The target was an iron-containing redox enzyme family protein from Burkholderiaceae.

Target sequence: MTNSEQLMQVLRTYVTQYPQTDMAQPAVFAGYLAFIHDVIIASEHILEAASERSSGELQRFFSEHLEEEHGHAEWLEEDLASAGIDLAARLVVTEAVAMAGSQYYLIRHIDPAAVLGYMAVLECFPMSKEQVEKLEEIHGQKLCRTLRYHATHDVQHGADVLKMIDALPSEQLGIVIQNAVQTALYFISAASKFAQRGDEKLATLSLH

Starting minibinder sequence: MIFFFFYFSEEYIIYLLVAAGLDLPEDEIRELLRLLRDRFPGPVYDEDGEFHFEFASAEEYFDAWLLVMRFLRERRRR

In silico complex, binder last:
């Protein structure tokens, strides 16, 4: 059984607990976008730190992904602004902070390869072009611009992460899996908040 | 992208093959798609006829993913 098969079998237990999320509701969608924004910002910093603490193929992999993610948070800020949503008027999503802090600890004090587990959660469950099109019909093309770019250009990212995980020495797999599990739990926690009630603060601000 | 969308496209399967270092002929790719179609309900085709699976649950997605990985592993074996 490959390393990525072991990781995906462990993730199965957690991903199946992800809450039903009705992205057609504006407050739910706004909360989702706010969380994604905070994750994208954190990911840029995390990939930079991981690259600085890695060598060889792993360092190159992190550096190349950083180049591909650079600037996307600003795109999403512009998207949200087009719908009257000002992210500067709200607190950062707690789970994005927790996710970022845990990666810095892992990078500095444990093993930067653990970041591959964080990336697997982010990249292995992409939104399709068809799913973005449905959201565009509901929320407008301007609000969904960054999502469409990712659905169009990032399809291979999940497979690339799994390939890197499969190349790891067996002694590094445990921390990669552990980090994937904790990342999935933070995503579930964030989603439980916006899926049921939406981001009440963000939705309120977007109406003002 | 994030938040656990559960689908396969032909494009995603092709990227999995490339990541595995495999260059399977079209008839073996069609065999894989047939195995997925036989096991899992309702693939959805888009406007240009691309084969596309929307899974009813995360459990079905993971079952399909493992089936794909087993299929690829068998083709890598000498």
């Amino acid at each position: 059984m490959t390393n990525s098969e072991q990781l995906m079998q462990v993730l199965r237990t957690y991903v199946t607990q992800y809450p039903q999320t009705d992205m057609a509701q504006p407050a739910v969608f706004a909360g989702y976008l706010a969380f994604i924004h905070d994750v994208i910002i954190a990911s840029e910093h995390i990939l930079e730190a991981a690259s600085e603490r890695s060598s060889g193929e792993l360092q190159r992999f992190f550096s190349e992904h950083l180049e591909e993610e650079h600037g996307h948070a600003e795109w999403l800020e512009e998207d949200l602004a087009s719908a009257g949503i000002d992210l500067a008027a709200r607190l950062v999503v707690t789970e994005a902070v927790a996710m970022a802090g845990s990666q810095y600890y892992l990078i500095r004090h444990i093993d930067p390869a653990a970041v591959l587990g964080y990336m697997a959660v982010l990249e292995c469950f992409p939104m399709s072009k068809e799913q973005v099109e449905k959201l565009e019909e509901i929320h407008g093309q301007k609000l969904c611009r960054t999502l469409r770019y990712h659905a169009t250009h990032d399809v291979q990212h999940g497979a690339d992460v799994l390939k890197m995980i499969d190349a790891l020495p067996s002694e590094q797999l445990g921390i990669v899996i552990q980090n994937a599990v904790q990342t999935a739990l933070y995503f579930i926690s964030a989603a439980s908040k916006f899926a049921q009630r939406g981001d009440e603060k963000l939705a309120t601000l977007s109406l003002h | 992208m994030i938040f656990f969308f559960f689908y396969f496209s032909e494009e995603y399967i092709i990227y999995l093959l490339v990541a595995a270092g495999l260059d399977l002929p079209e008839d073996e790719i069609r065999e894989l798609l047939r195995l997925l179609r036989d096991r899992f309900p309702g693939p959805v085709y888009d406007e240009d006829g691309e084969f596309h699976f929307e899974f009813a649950s995360a459990e079905e997605y993971f079952d399909a993913w493992l089936l794909v990985m087993r299929f690829l592993r068998e083709r890598r074996r000498r």

All structures were predicted, and the binding outcomes were computed from them rather than measured.

Introduced into the starting binder, E54->D produced a predicted gain in binding. In the binder's third strand, E54 had formed a salt bridge with target K134. The shorter aspartate instead hydrogen-bonded to target S128 and lay against Q131, while binder F5 gained a backbone hydrogen bond with target F125. The shorter reach may have let the two backbones settle together. This mutant became the parent sequence.

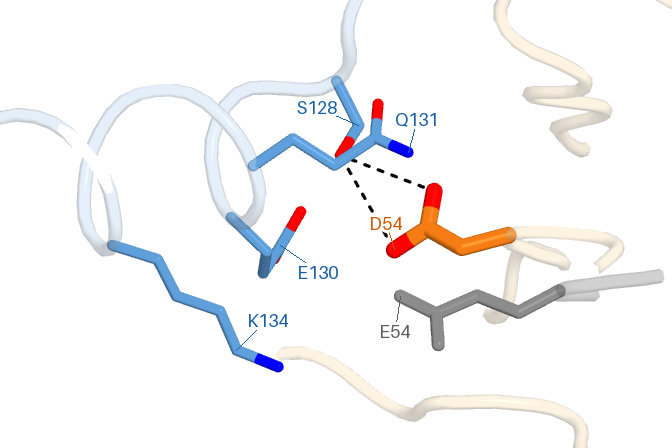
E54->D with target S128, E130, Q131 and K134, showing the old side chain in gray, the new one in orange and target residues in blue. Here and below, any dashes link polar atoms that lie close in one sampled model; the discussion ignores those that don't recur across predictions.

For the F5->L mutant, binding was expected to be far weaker than that of the parent sequence. In the binder's N-terminal loop, F5 had contacted target Y32, M127 and Q131 and paired with the F125 backbone. With leucine, no reliable binding pose emerged, leaving the cause unresolved. F5 was retained.

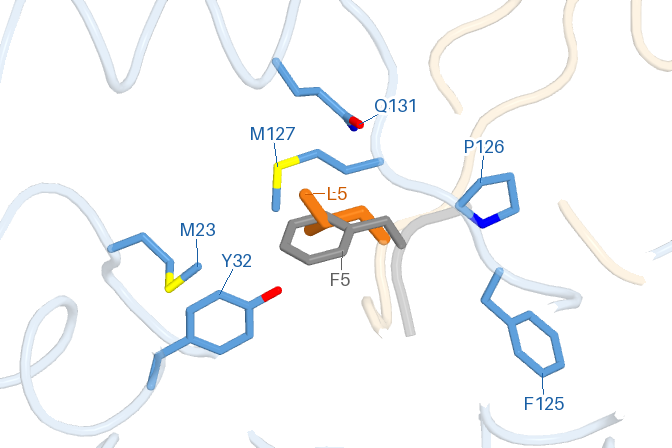
F5->L near target Y32, F125, M127 and Q131.

The change F4->M raised predicted affinity. F4, in the same loop, had rested against target V15, Y18, V121, F125, A184 and F187. Methionine kept only V15, Y18 and F125, and binder F3 lost its packing against target Y32. A flexible hydrophobic chain may fit this nonpolar patch more easily than a rigid ring, although the contacts alone did not explain the gain. The change was carried forward.

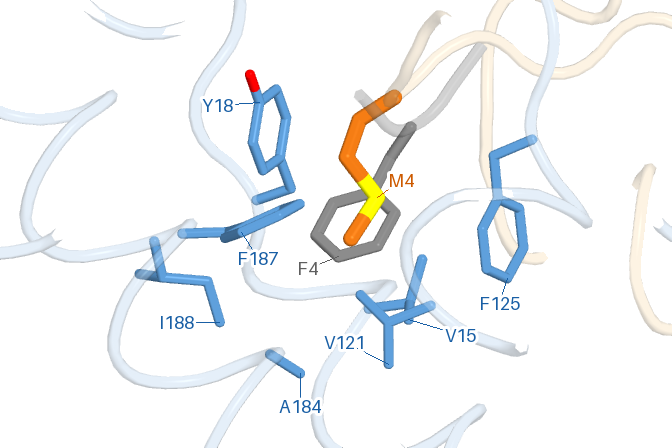
F4->M among target V15, Y18, V121, F125, A184 and F187.

With Y12->A + L16->E + D63->K + M69->F, the modelled association deteriorated sharply. In the binder's first helix, Y12 had contacted target V155 and A159, and L16 had also met A159. In its third helix, D63 had formed a salt bridge with target R12, and M69 had touched target E5. The mutant could not be placed confidently and was discarded. Lysine facing arginine, or a charge at a nonpolar contact, could have contributed, but no change was tested alone.

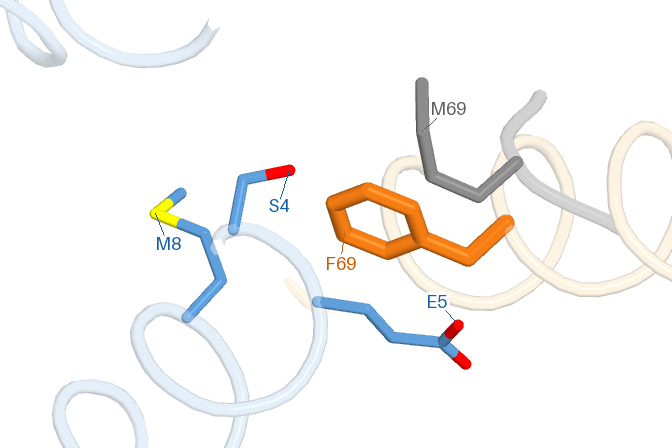
M69->F beside target S4, E5 and M8.

The predicted effect of A19->P on binding was strongly negative. A19, in the binder's first helix, had packed against target K163, which proline only grazed, and binder D54 lost contact with target Q131. Proline lacks the amide hydrogen used in helical hydrogen bonds, so distortion of the helix was a plausible cause. The parent sequence was kept.

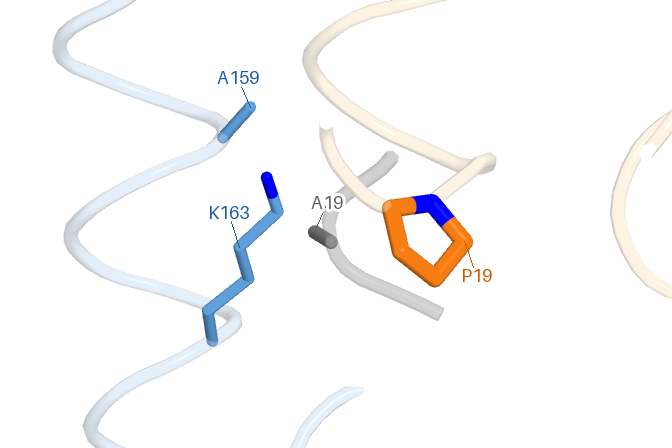
A19->P beside target A159 and K163.

Introduced into the parent sequence, M1->H + A58->Y produced a large loss in predicted binding. Binder M1 had nestled against target S43, E69 and L122, with its backbone hydrogen-bonded to H150 and D154. A58, in the binder's third helix, had met target V15 and T16. Either site may have lacked room for a ring, but the mutant gave no dependable pose in which to check this. Neither change was kept.

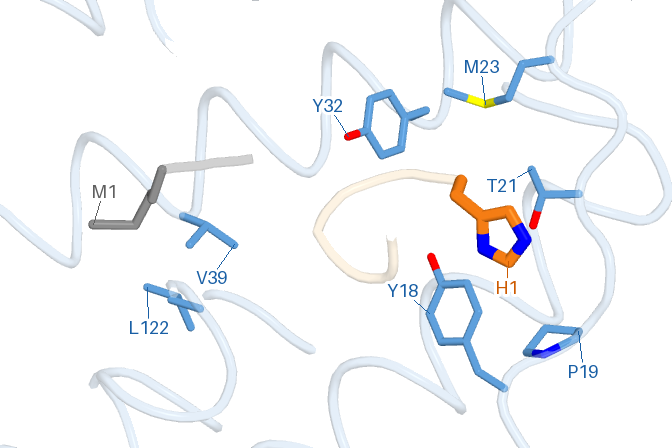
M1->H, with the mutant laid onto the parent's pose, near target Y18, Y32, V39 and L122.

The F3->L mutant was expected to bind more weakly than the parent sequence. In the binder's N-terminal loop, F3 had contacted target F35, I36, V39 and F187 and made a backbone hydrogen bond to Y32. Leucine lost that bond and lay against target Y32, F187, A191 and F194, while binder M1 left target S43, E69 and L122. The phenyl ring thus appeared to help seat the end of the loop, and it was retained.

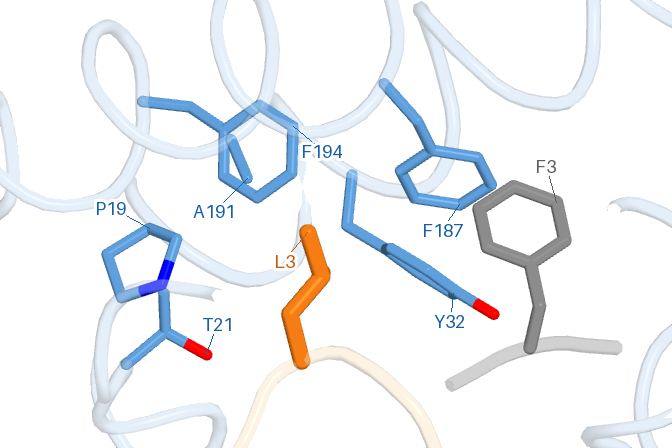
F3->L, with the parent binder laid onto the new pose, near target Y32, F187, A191 and F194.

Together, D54->L + F62->Y greatly lowered predicted affinity, and the binder's position became uncertain. Leucine could not reproduce the side-chain hydrogen bond from binder D54 to target S128. F62, in the binder's third helix, had occupied a mostly nonpolar site formed by target M8, L11, R12, V15 and F125, where an added hydroxyl might be costly to bury. The two effects could not be separated, and the pair was dropped.

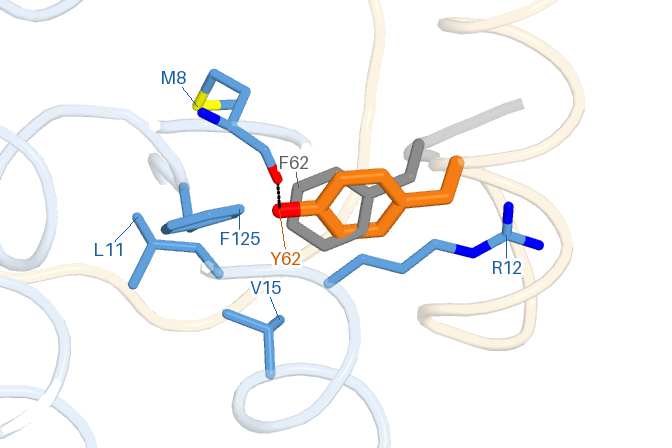
F62->Y among target M8, L11, R12, V15 and F125.

With L66->P, the computed association worsened markedly. Binder L66 had only brushed target R12, and proline made no stable target contact. Elsewhere, binder M1, D54 and A58 lost contact with target E69, Q131 and V15, respectively. Since leucine had offered little direct contact, disruption of the binder's third helix was the likelier explanation. The change was not adopted.

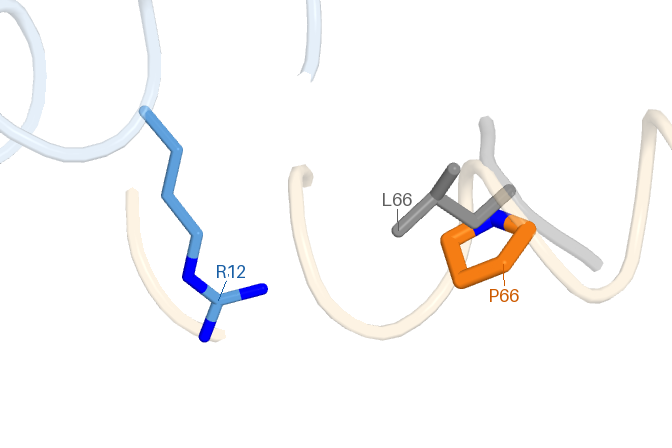
L66->P beside target R12.

The effect of Y7->Q on modelled binding was negative. In the binder's first strand, Y7 had covered target P126, S128 and V155. Glutamine still touched S128 and hydrogen-bonded to the P126 backbone, but no longer reached V155. Binder E59 gained a backbone hydrogen bond to target R12, whereas binder D54 lost its bond to target S128. That loss may have helped outweigh the new bonds. The parent sequence stood.

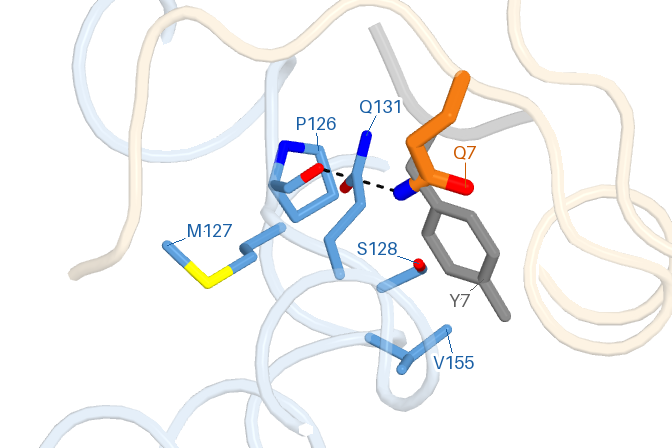
Y7->Q near target P126, S128 and V155.

Placed in the parent sequence, F3->R + A58->V caused a steep drop in predicted binding, with no trustworthy pose. Arginine put a charge where binder F3 had met the hydrophobic target residues F35, I36, V39 and F187. Valine added a branched side chain, less suited to helices, where binder A58 had faced target V15 and T16. Either could have been responsible, and both were discarded.

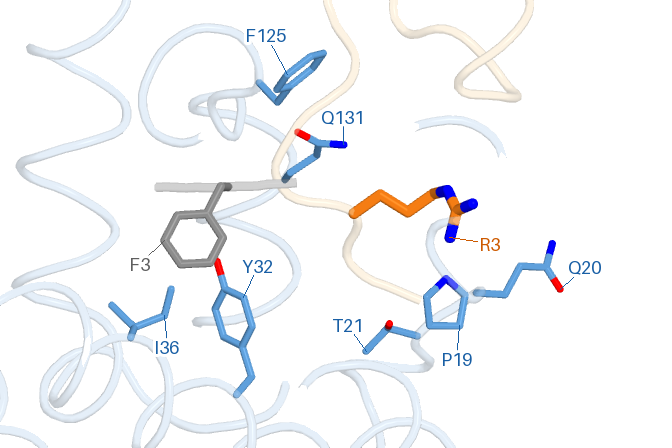
F3->R, with the mutant laid onto the parent's pose, near target Y32, I36 and F125.

For the E59->R mutant, much weaker binding was expected than for the parent sequence. E59, in the binder's third helix, had touched target T16 and, in the starting design, had also formed a salt bridge with target R12. Repulsion between the two arginines was a reasonable inference, although no convincing complex was obtained. The change was rejected.

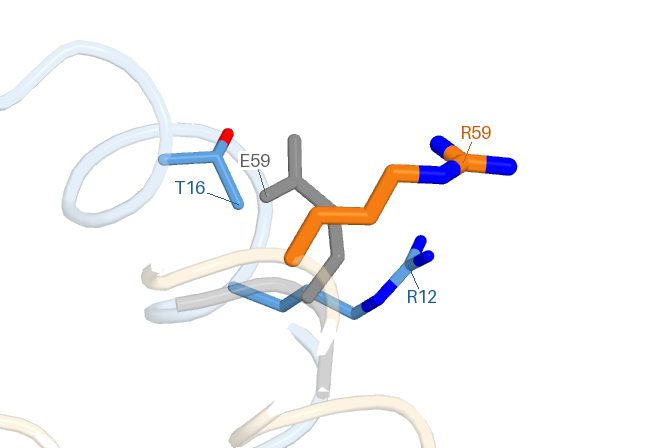
E59->R beside target R12 and T16.

The combination I2->S + E59->D raised predicted affinity. Binder loop residue I2 had leaned on target M127, L147 and H150, whereas serine hydrogen-bonded to the M127 backbone. At binder position 59, contact with target T16 gave way to a salt bridge and a backbone hydrogen bond with target R12. Binder F3 also regained packing against target Y32. New polar bonds at either site may have supplied the gain, and both changes entered the parent sequence.

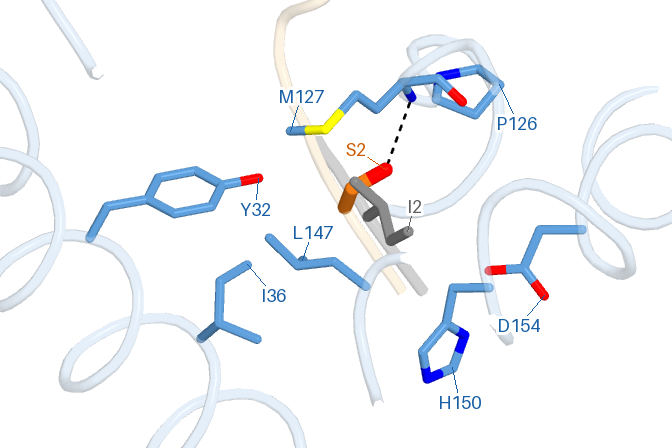
I2->S near target M127, L147 and H150.

With S9->Y + E11->F + Y15->H + D63->W, the predicted association deteriorated severely. Binder S9, in the first strand, had scarcely reached target V155. Binder E11 and Y15, in the first helix, had both contacted V155, with Y15 also meeting target Q156. Added bulk there, or loss of the salt bridge between binder D63 and target R12, might explain the result, but the pose was too uncertain to tell. None of the changes was kept.

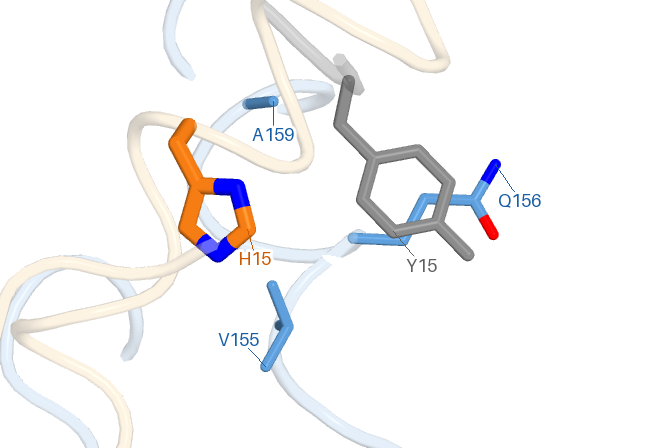
Y15->H, with the mutant laid onto the parent's pose, near target V155, Q156 and A159.

The computed effect of F5->G + Y7->N + E11->R + L66->F on binding was positive. Binder G5 gave up the ring's contacts with target M23, M127 and Q131, but kept the backbone pairing with F125 and added a backbone hydrogen bond to Q131. Binder N7 preserved the tyrosine's contacts with target P126, M127 and S128, and both it and binder F6 gained backbone pairing with P126. Binder R11 only skimmed target V155, on which E11 had rested. Binder F66 exchanged leucine's marginal contact with target R12 for packing against E5, M8 and Q9.

Closer backbone pairing and fuller helix packing may both have helped, although no single change could be credited. Despite the earlier F5->L and Y7->Q results, neither position required a ring in this combination. All four changes were kept.

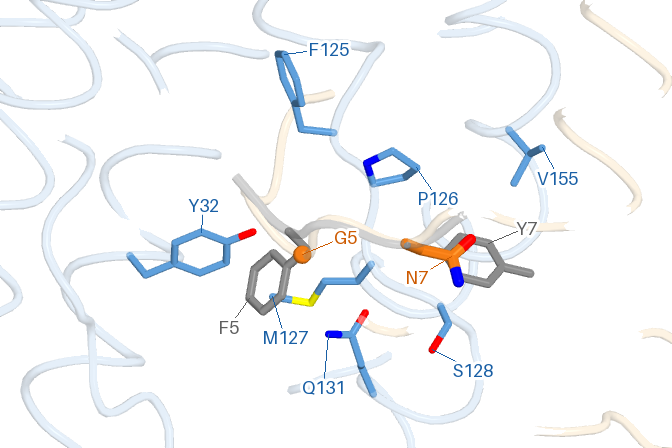
Y7->N and F5->G along target F125, P126, M127, S128 and Q131.

This mutant was the best design overall, with a confidently modelled interface and far stronger predicted binding than the starting binder.

Final sequence: MSFMGFNFSERYIIYLLVAAGLDLPEDEIRELLRLLRDRFPGPVYDEDGEFHFDFASADEYFDAWFLVMRFLRERRRR

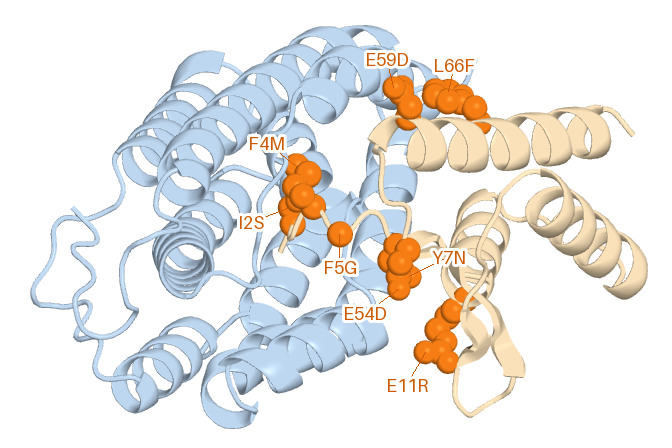
The final complex, with the target in pale blue, the binder in pale orange and side chains that differ from the start as orange spheres.

Overall, the predictions favored a binder whose residues 4 to 7 paired with the backbone of target F125 and P126, with hydrophobic M1, F3, M4 and F6 anchoring the loop. Small or short polar residues (S2, G5, N7 and D54) suited the target stretch from F125 to Q131, although only D54 was tested alone. On the binder's third helix, the favored design placed acidic D59 and D63 against target R12, a small A58 against target V15 and T16, and aromatic Y61, F62, W65 and F66 over the surface around target M8 and F125. Binder Y12, Y15 and L16 covered target V155, Q156 and A159.

The predictions disfavored proline in either contacting helix, arginine at binder position 59 near target R12, and, as single changes, leucine at position 3 or 5 and glutamine at position 7. Evidence against a charge at position 3, larger residues at position 58 and replacement of D63 came only from combined changes and was less certain.